Our target is a bacterial acylphosphatase, a small enzyme that hydrolyzes acyl phosphates. The site lies mainly on two of its helices and combines a small nonpolar patch with several acidic side chains. Our binder is a nanobody, numbered sequentially along its chain, as is the target.

Here is the target: MAADRAATHLILHGRVQGVFYRDWTVETARGLGLTGWVRNLPNGTVEAQLEGDEGAVAQMIEEMRDGPPRASVDRIERRDTEPQGFDSFARR

And here is the starting nanobody: DVQLQESGGGLVQAGGSLRLSCAASGSLSSFFFPGWWRQAPGKEREFVARISRGGSARLADSVKGRFTISIDSAENTLALQMNRLKPEDTAVYYCFASNGKIYWGQGTQVTVSS

At the outset, the nanobody's CDR1 and CDR3 loops gather around target Gly31 and Leu32, its framework meets Gln59, and CDR2 arginines pair with Glu62, Glu63 and Asp66. Every structure and binding change here is computed, and none has been confirmed by measurement. We compare each mutant with the working design, the best so far.

## Positions 33 and 98

Binding after Phe33 to Tyr and Ser98 to Glu is predicted to be weaker. In CDR1, Phe33 rests against target Thr28, Leu32 and Glu63, while Ser98 in CDR3 hydrogen-bonds to the target's Gly31 backbone. The mutant has no reliable pose, so we can only suspect that a new hydroxyl or charge sits badly near Leu32.

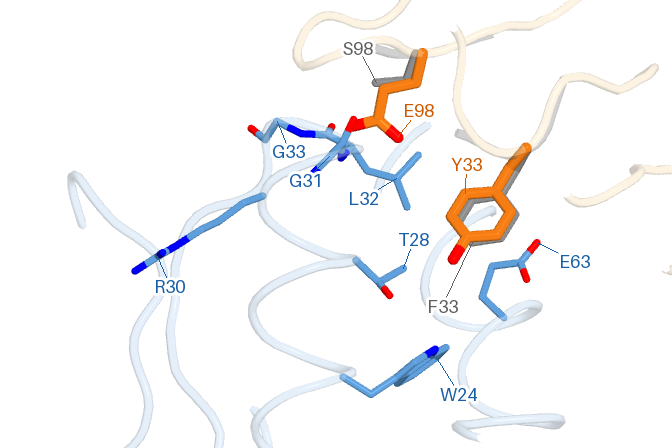
Phe33 to Tyr and Ser98 to Glu are overlaid on the earlier pose near target Thr28, Gly31, Leu32 and Glu63, with old side chains gray, new ones orange and target residues blue. Dashes in these pictures mark polar contacts in a single prediction; the text goes by what most predictions agree on, which may be fewer bonds.

## Positions 32, 58 and 98

For Phe32 to Ile, Arg58 to Gly and Ser98 to Glu, the computed verdict is detrimental. Phe32 had touched target Gly31, and Arg58 had formed salt bridges with Glu62 and Asp66. Making the binder more negative plausibly hurts at an acidic site, but the mutant cannot be placed with confidence.

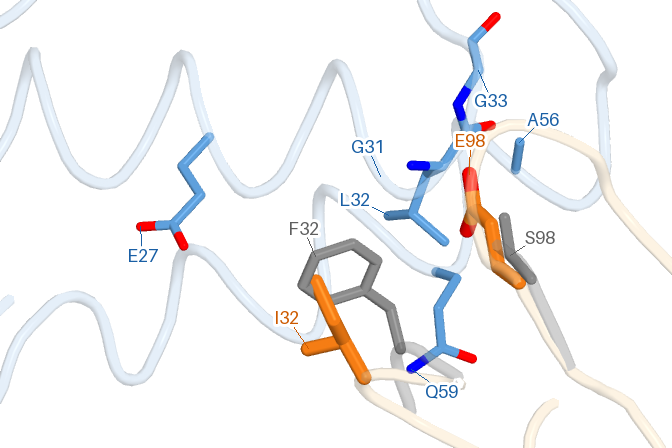
Ser98 to Glu and Phe32 to Ile are overlaid on the earlier pose near target Glu27, Gly31 and Leu32.

## Position 100

When we model Gly100 to Ser, the complex is destabilized. This CDR3 glycine makes a backbone-to-backbone hydrogen bond with target Gly31, and with serine no convincing pose emerges. Perhaps the close approach needs glycine's small size or backbone freedom.

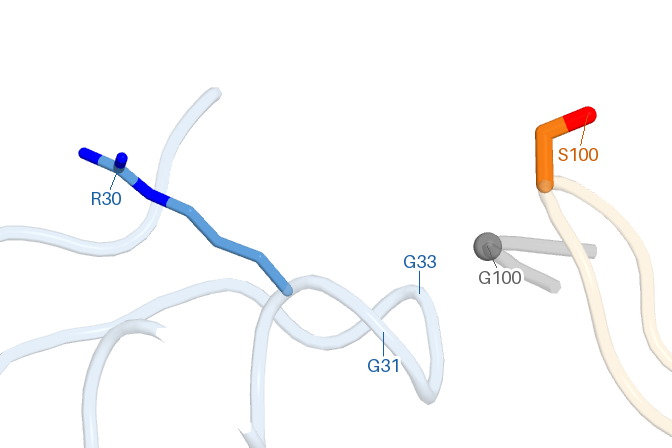
Gly100 to Ser is shown with target Arg30, Gly31 and Gly33.

## Positions 58, 98 and 99

After Arg58 to Thr, Ser98 to Asn and Asn99 to Ile, we expect weaker binding. Threonine cannot replace the arginine's salt bridges, and Ser98 had its hydrogen bond to lose, whereas Asn99 only grazed target Gly31. With the pose uncertain, we cannot apportion the blame.

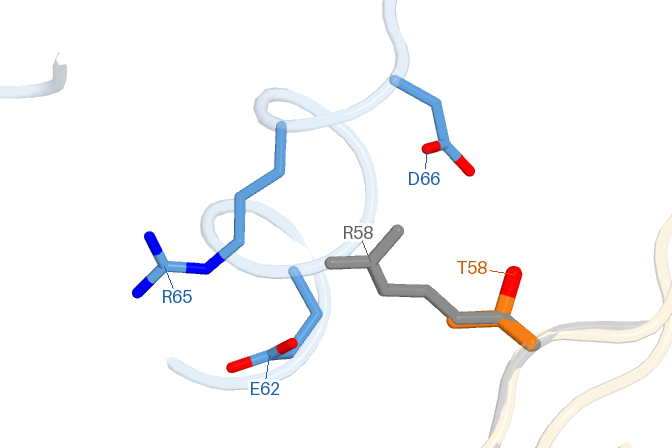
Arg58 to Thr is overlaid on the earlier pose beside target Glu62, Arg65 and Asp66.

## Position 34

The computed verdict on Pro34 to Val is strongly beneficial. Neither residue makes steady contact with the target. Yet nearby Phe32 now reaches target Glu27 and Thr28, and Asn99 gains a backbone hydrogen bond to Gly31, although Phe96 leaves Leu32. Proline restricts the backbone, so removing it may let CDR1 settle better. Val34 enters the working design.

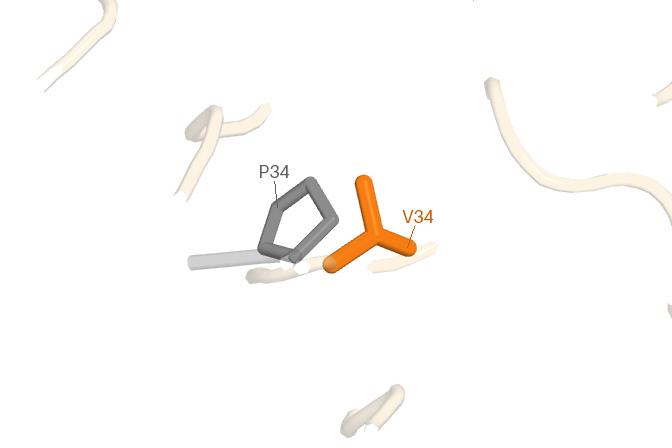
Pro34 to Val is shown, with no target residue close enough to draw.

## Positions 33, 96 and 102

Modeling Phe33 to Tyr, Phe96 to Glu and Ile102 to Leu greatly destabilizes the complex. In CDR3, Phe96 had leaned on target Gln59, and Ile102 on Asp53 and Ala56. Trading a ring for a negative charge looks costly here, though we have no trustworthy pose to check.

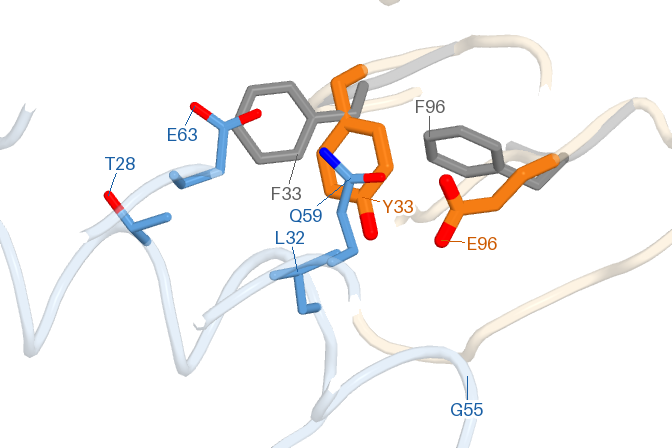
Phe33 to Tyr and Phe96 to Glu are overlaid on the earlier pose near target Thr28, Leu32, Gln59 and Glu63.

## Positions 32 and 33

Predicted binding after Phe32 to His and Phe33 to Lys is much weaker. The two phenylalanines had covered target Glu27, Thr28, Gly31, Leu32 and Glu63. Lysine might seem a partner for Glu63, but no dependable pose appears, suggesting that this patch prefers nonpolar cover.

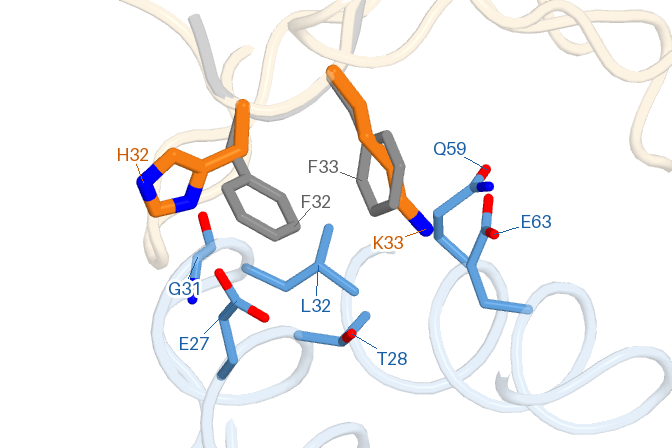
Phe33 to Lys and Phe32 to His are overlaid on the earlier pose near target Thr28, Gly31, Leu32 and Glu63.

## Positions 33, 58 and 102

For Phe33 to Tyr, Arg58 to Leu and Ile102 to Leu, the prediction is strongly detrimental. Leucine cannot supply Arg58's salt bridge to target Asp66 or its hydrogen bond to the Glu62 backbone. The pose is again unresolved, as with every Tyr33 mutant so far, though tyrosine never comes alone.

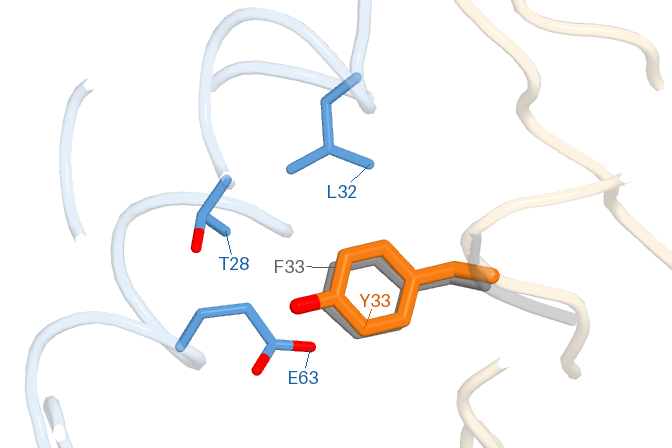
Phe33 to Tyr is shown with target Thr28, Leu32 and Glu63.

## Positions 33 and 98 again

When Phe33 to Leu and Ser98 to Ala are modeled, the complex is stabilized. Leu33 gives up target Thr28 but keeps Leu32 and Glu63. Ser98 no longer shows its original hydrogen bond in the working design, so alanine may lose little while offering Leu32 a less polar neighbor. Either could be responsible, and we keep both.

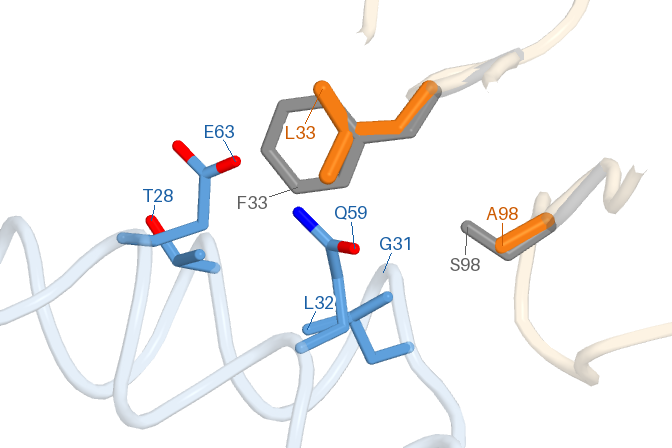
Phe33 to Leu and Ser98 to Ala are shown near target Thr28, Gly31, Leu32 and Glu63.

## Positions 29, 31 and 33

Binding after Ser29 to Val, Phe31 to Met and Leu33 to Met is predicted to be stronger. Binder positions 29 and 31 have no lasting target contact before or after. Met33 keeps target Glu63 and exchanges Leu32 for Gln59. Its flexible chain may fit better, or the others may shape CDR1. All three join the working design.

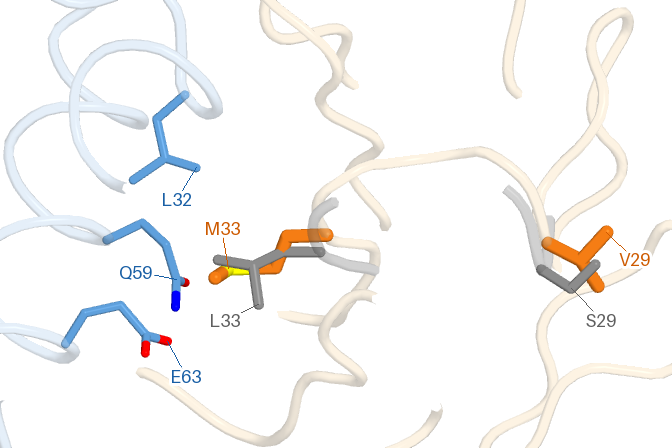
Leu33 to Met and Ser29 to Val are shown with target Leu32, Gln59 and Glu63.

## Positions 32, 99 and 102

The computed verdict on Phe32 to Trp, Asn99 to Gly and Ile102 to Asn is strongly detrimental. Tryptophan adds contact with target Glu27 and Leu32, and position 99 stays marginal. Asn102 hydrogen-bonds to the Leu32 backbone but leaves Ala56. Meanwhile Gly100 loses its bond to Gly31, so the new contacts may come at the price of CDR3's seating.

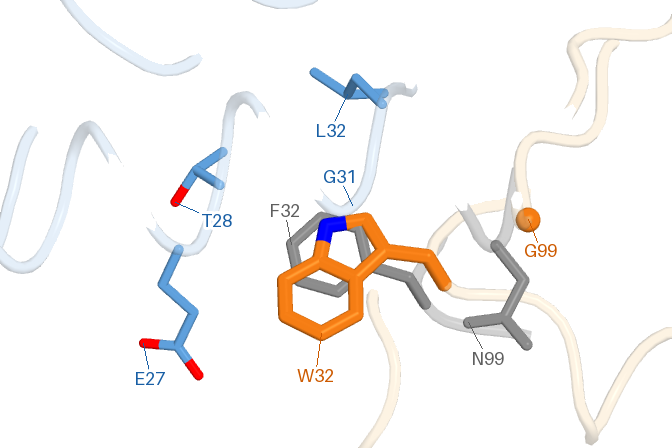
Phe32 to Trp and Asn99 to Gly are shown near target Glu27, Thr28, Gly31 and Leu32.

## Positions 29 and 32

With Val29 to Leu and Phe32 to Leu, the modeled complex is destabilized. Position 29 still stands clear of the target. At binder position 32, leucine keeps target Gly31 but loses Thr28, which the longer, flatter ring had reached. That may explain the decline.

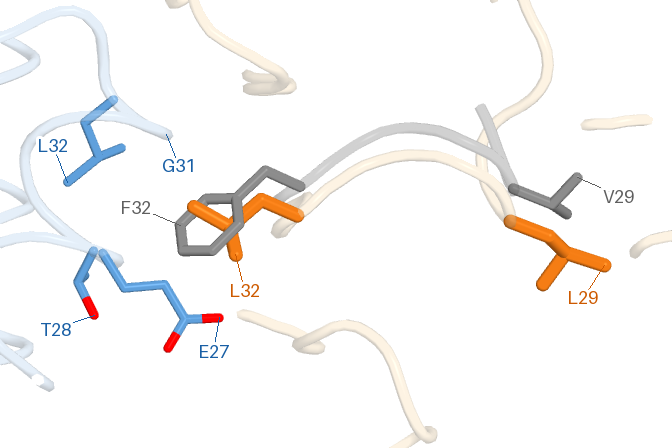
Phe32 to Leu and Val29 to Leu are shown with target Glu27, Thr28, Gly31 and Leu32.

## Position 96

After Phe96 to Met, predicted binding is weaker. Methionine still touches target Gln59, but framework Phe47 loses that residue, and framework Arg45 loses its packing and salt bridge with Glu54. The ring may help position the surrounding framework.

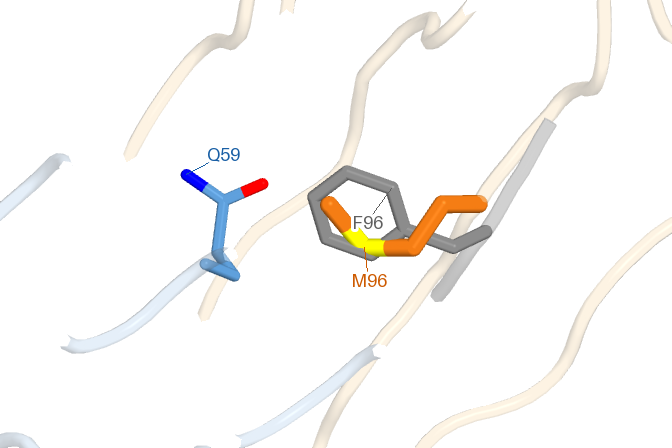
Phe96 to Met is shown beside target Gln59.

## Positions 32, 50 and 99

Phe32 to Tyr, Arg50 to Gln and Asn99 to Leu are computed to be strongly detrimental. Tyr32 retains the ring's contacts and adds a hydrogen bond to target Thr28, while Leu99 merely brushes Gly31. Gln50 replaces the salt bridge to Glu63 with hydrogen bonds to Gln59 and Glu63. The lost charge pairing is a likely culprit, though not isolated.

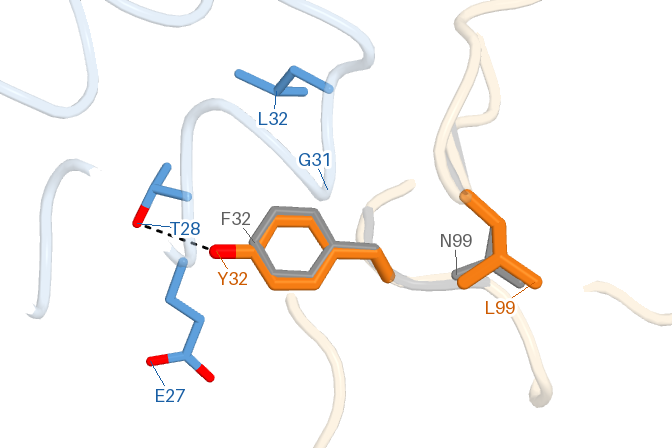
Phe32 to Tyr and Asn99 to Leu are shown near target Glu27, Thr28, Gly31 and Leu32.

## Position 96 again

When we model Phe96 to Tyr, the complex is essentially unaffected. The ring stays against target Gln59 and adds a hydrogen bond to it, and Met33 picks up Leu32. The new bond may only repay the cost of taking the hydroxyl out of water. We keep phenylalanine.

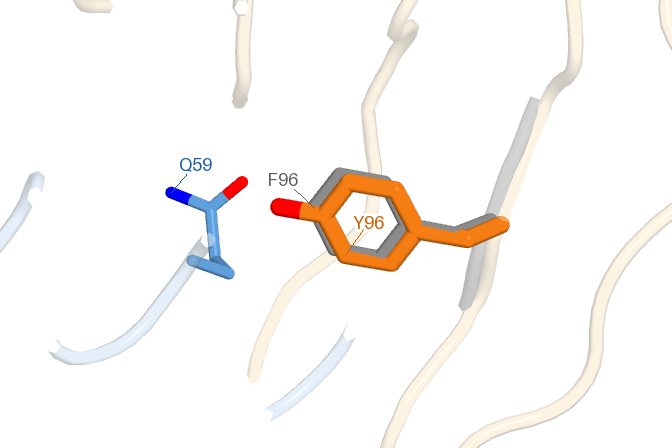
Phe96 to Tyr is shown beside target Gln59.

## Positions 96 and 101

Binding after Phe96 to Trp and Lys101 to Asp is expected to be weaker. Tryptophan reaches target Leu32 as well as Gln59, but Met33 loses Gln59 and Arg45 no longer packs against Glu54. Position 101 only skims the target either way. The bulkier ring may displace its neighbors, or the added negative charge may be unwelcome.

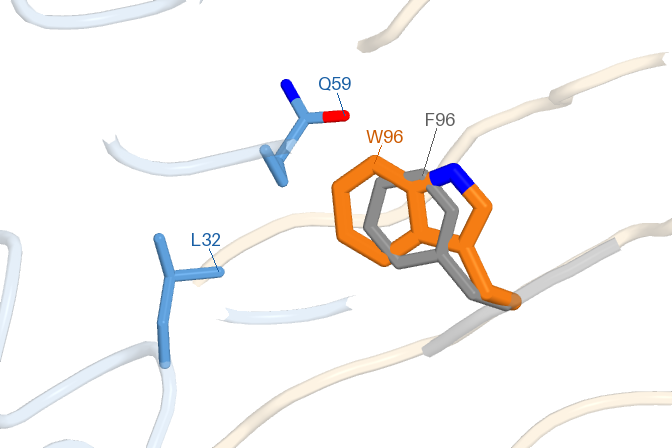
Phe96 to Trp is shown with target Leu32 and Gln59.

## Positions 33 and 96

For Met33 to Ser and Phe96 to Ser, the computed verdict is strongly detrimental. Ser33 hydrogen-bonds to target Gln59 but gives up methionine's packing, and Ser96 loses steady contact altogether. Although Phe32 gains Leu32, framework Trp37 loses its bond to Gln59 and its contact with Glu62, and Arg45 its packing on Glu54. The serines probably leave the interface underfilled.

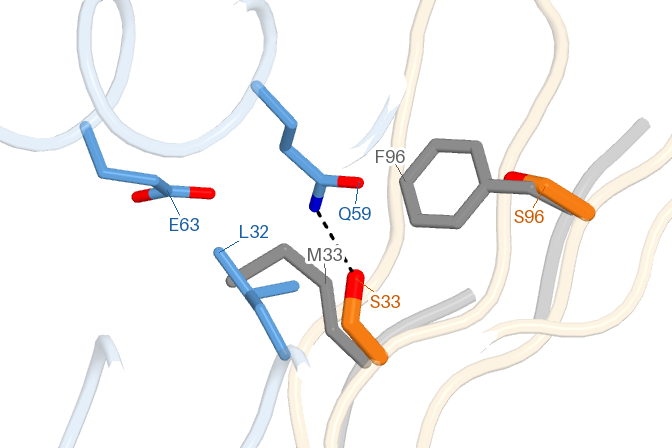
Met33 to Ser and Phe96 to Ser are shown near target Leu32, Gln59 and Glu63.

## What this target wants

The best design overall carries Val29, Met31, Met33, Val34 and Ala98. It has a confidently modeled interface and is predicted to bind far better than the start.

Here is its sequence: DVQLQESGGGLVQAGGSLRLSCAASGSLVSMFMVGWWRQAPGKEREFVARISRGGSARLADSVKGRFTISIDSAENTLALQMNRLKPEDTAVYYCFAANGKIYWGQGTQVTVSS

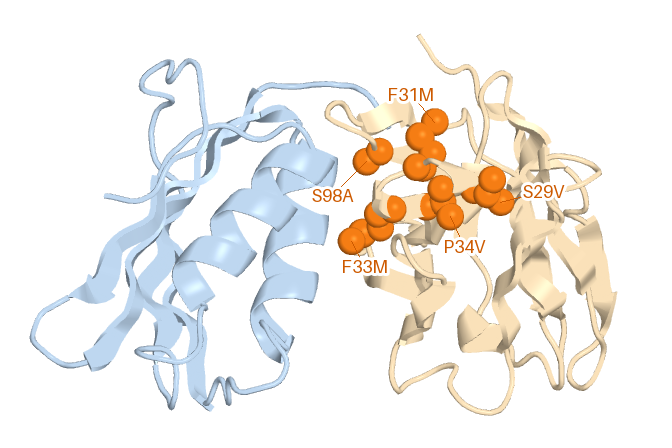
The final complex shows the target in pale blue, the binder in pale orange and side chains that differ from the start as orange spheres.

The predictions favor nonpolar cover for the two helices: binder Phe32 over target Thr28 and Gly31, methionine or leucine at 33 against Glu63, Ala98 against Leu32, and Ile102 against Asp53 and Ala56. Target Gln59 is surrounded by binder Met33, Trp37, Phe47 and position 96, where phenylalanine or tyrosine does best. Framework Trp104 extends the interface, hydrogen-bonding to target Asp53.

They also favor keeping positive charge opposite the target's acids, with Arg45 facing Glu54, Arg50 facing Glu63, and Arg58 facing Glu62 and Asp66. The best-isolated lessons seem to concern the backbone: keep Gly100 for its close approach to target Gly31, and prefer valine to proline at 34.

The models argue against removing the CDR2 arginines, adding acids to CDR3, or putting polar side chains at 33, though that evidence comes from combined substitutions. Finally, an extra hydrogen bond is not enough here to improve predicted binding, especially when packing or a salt bridge is given up for it.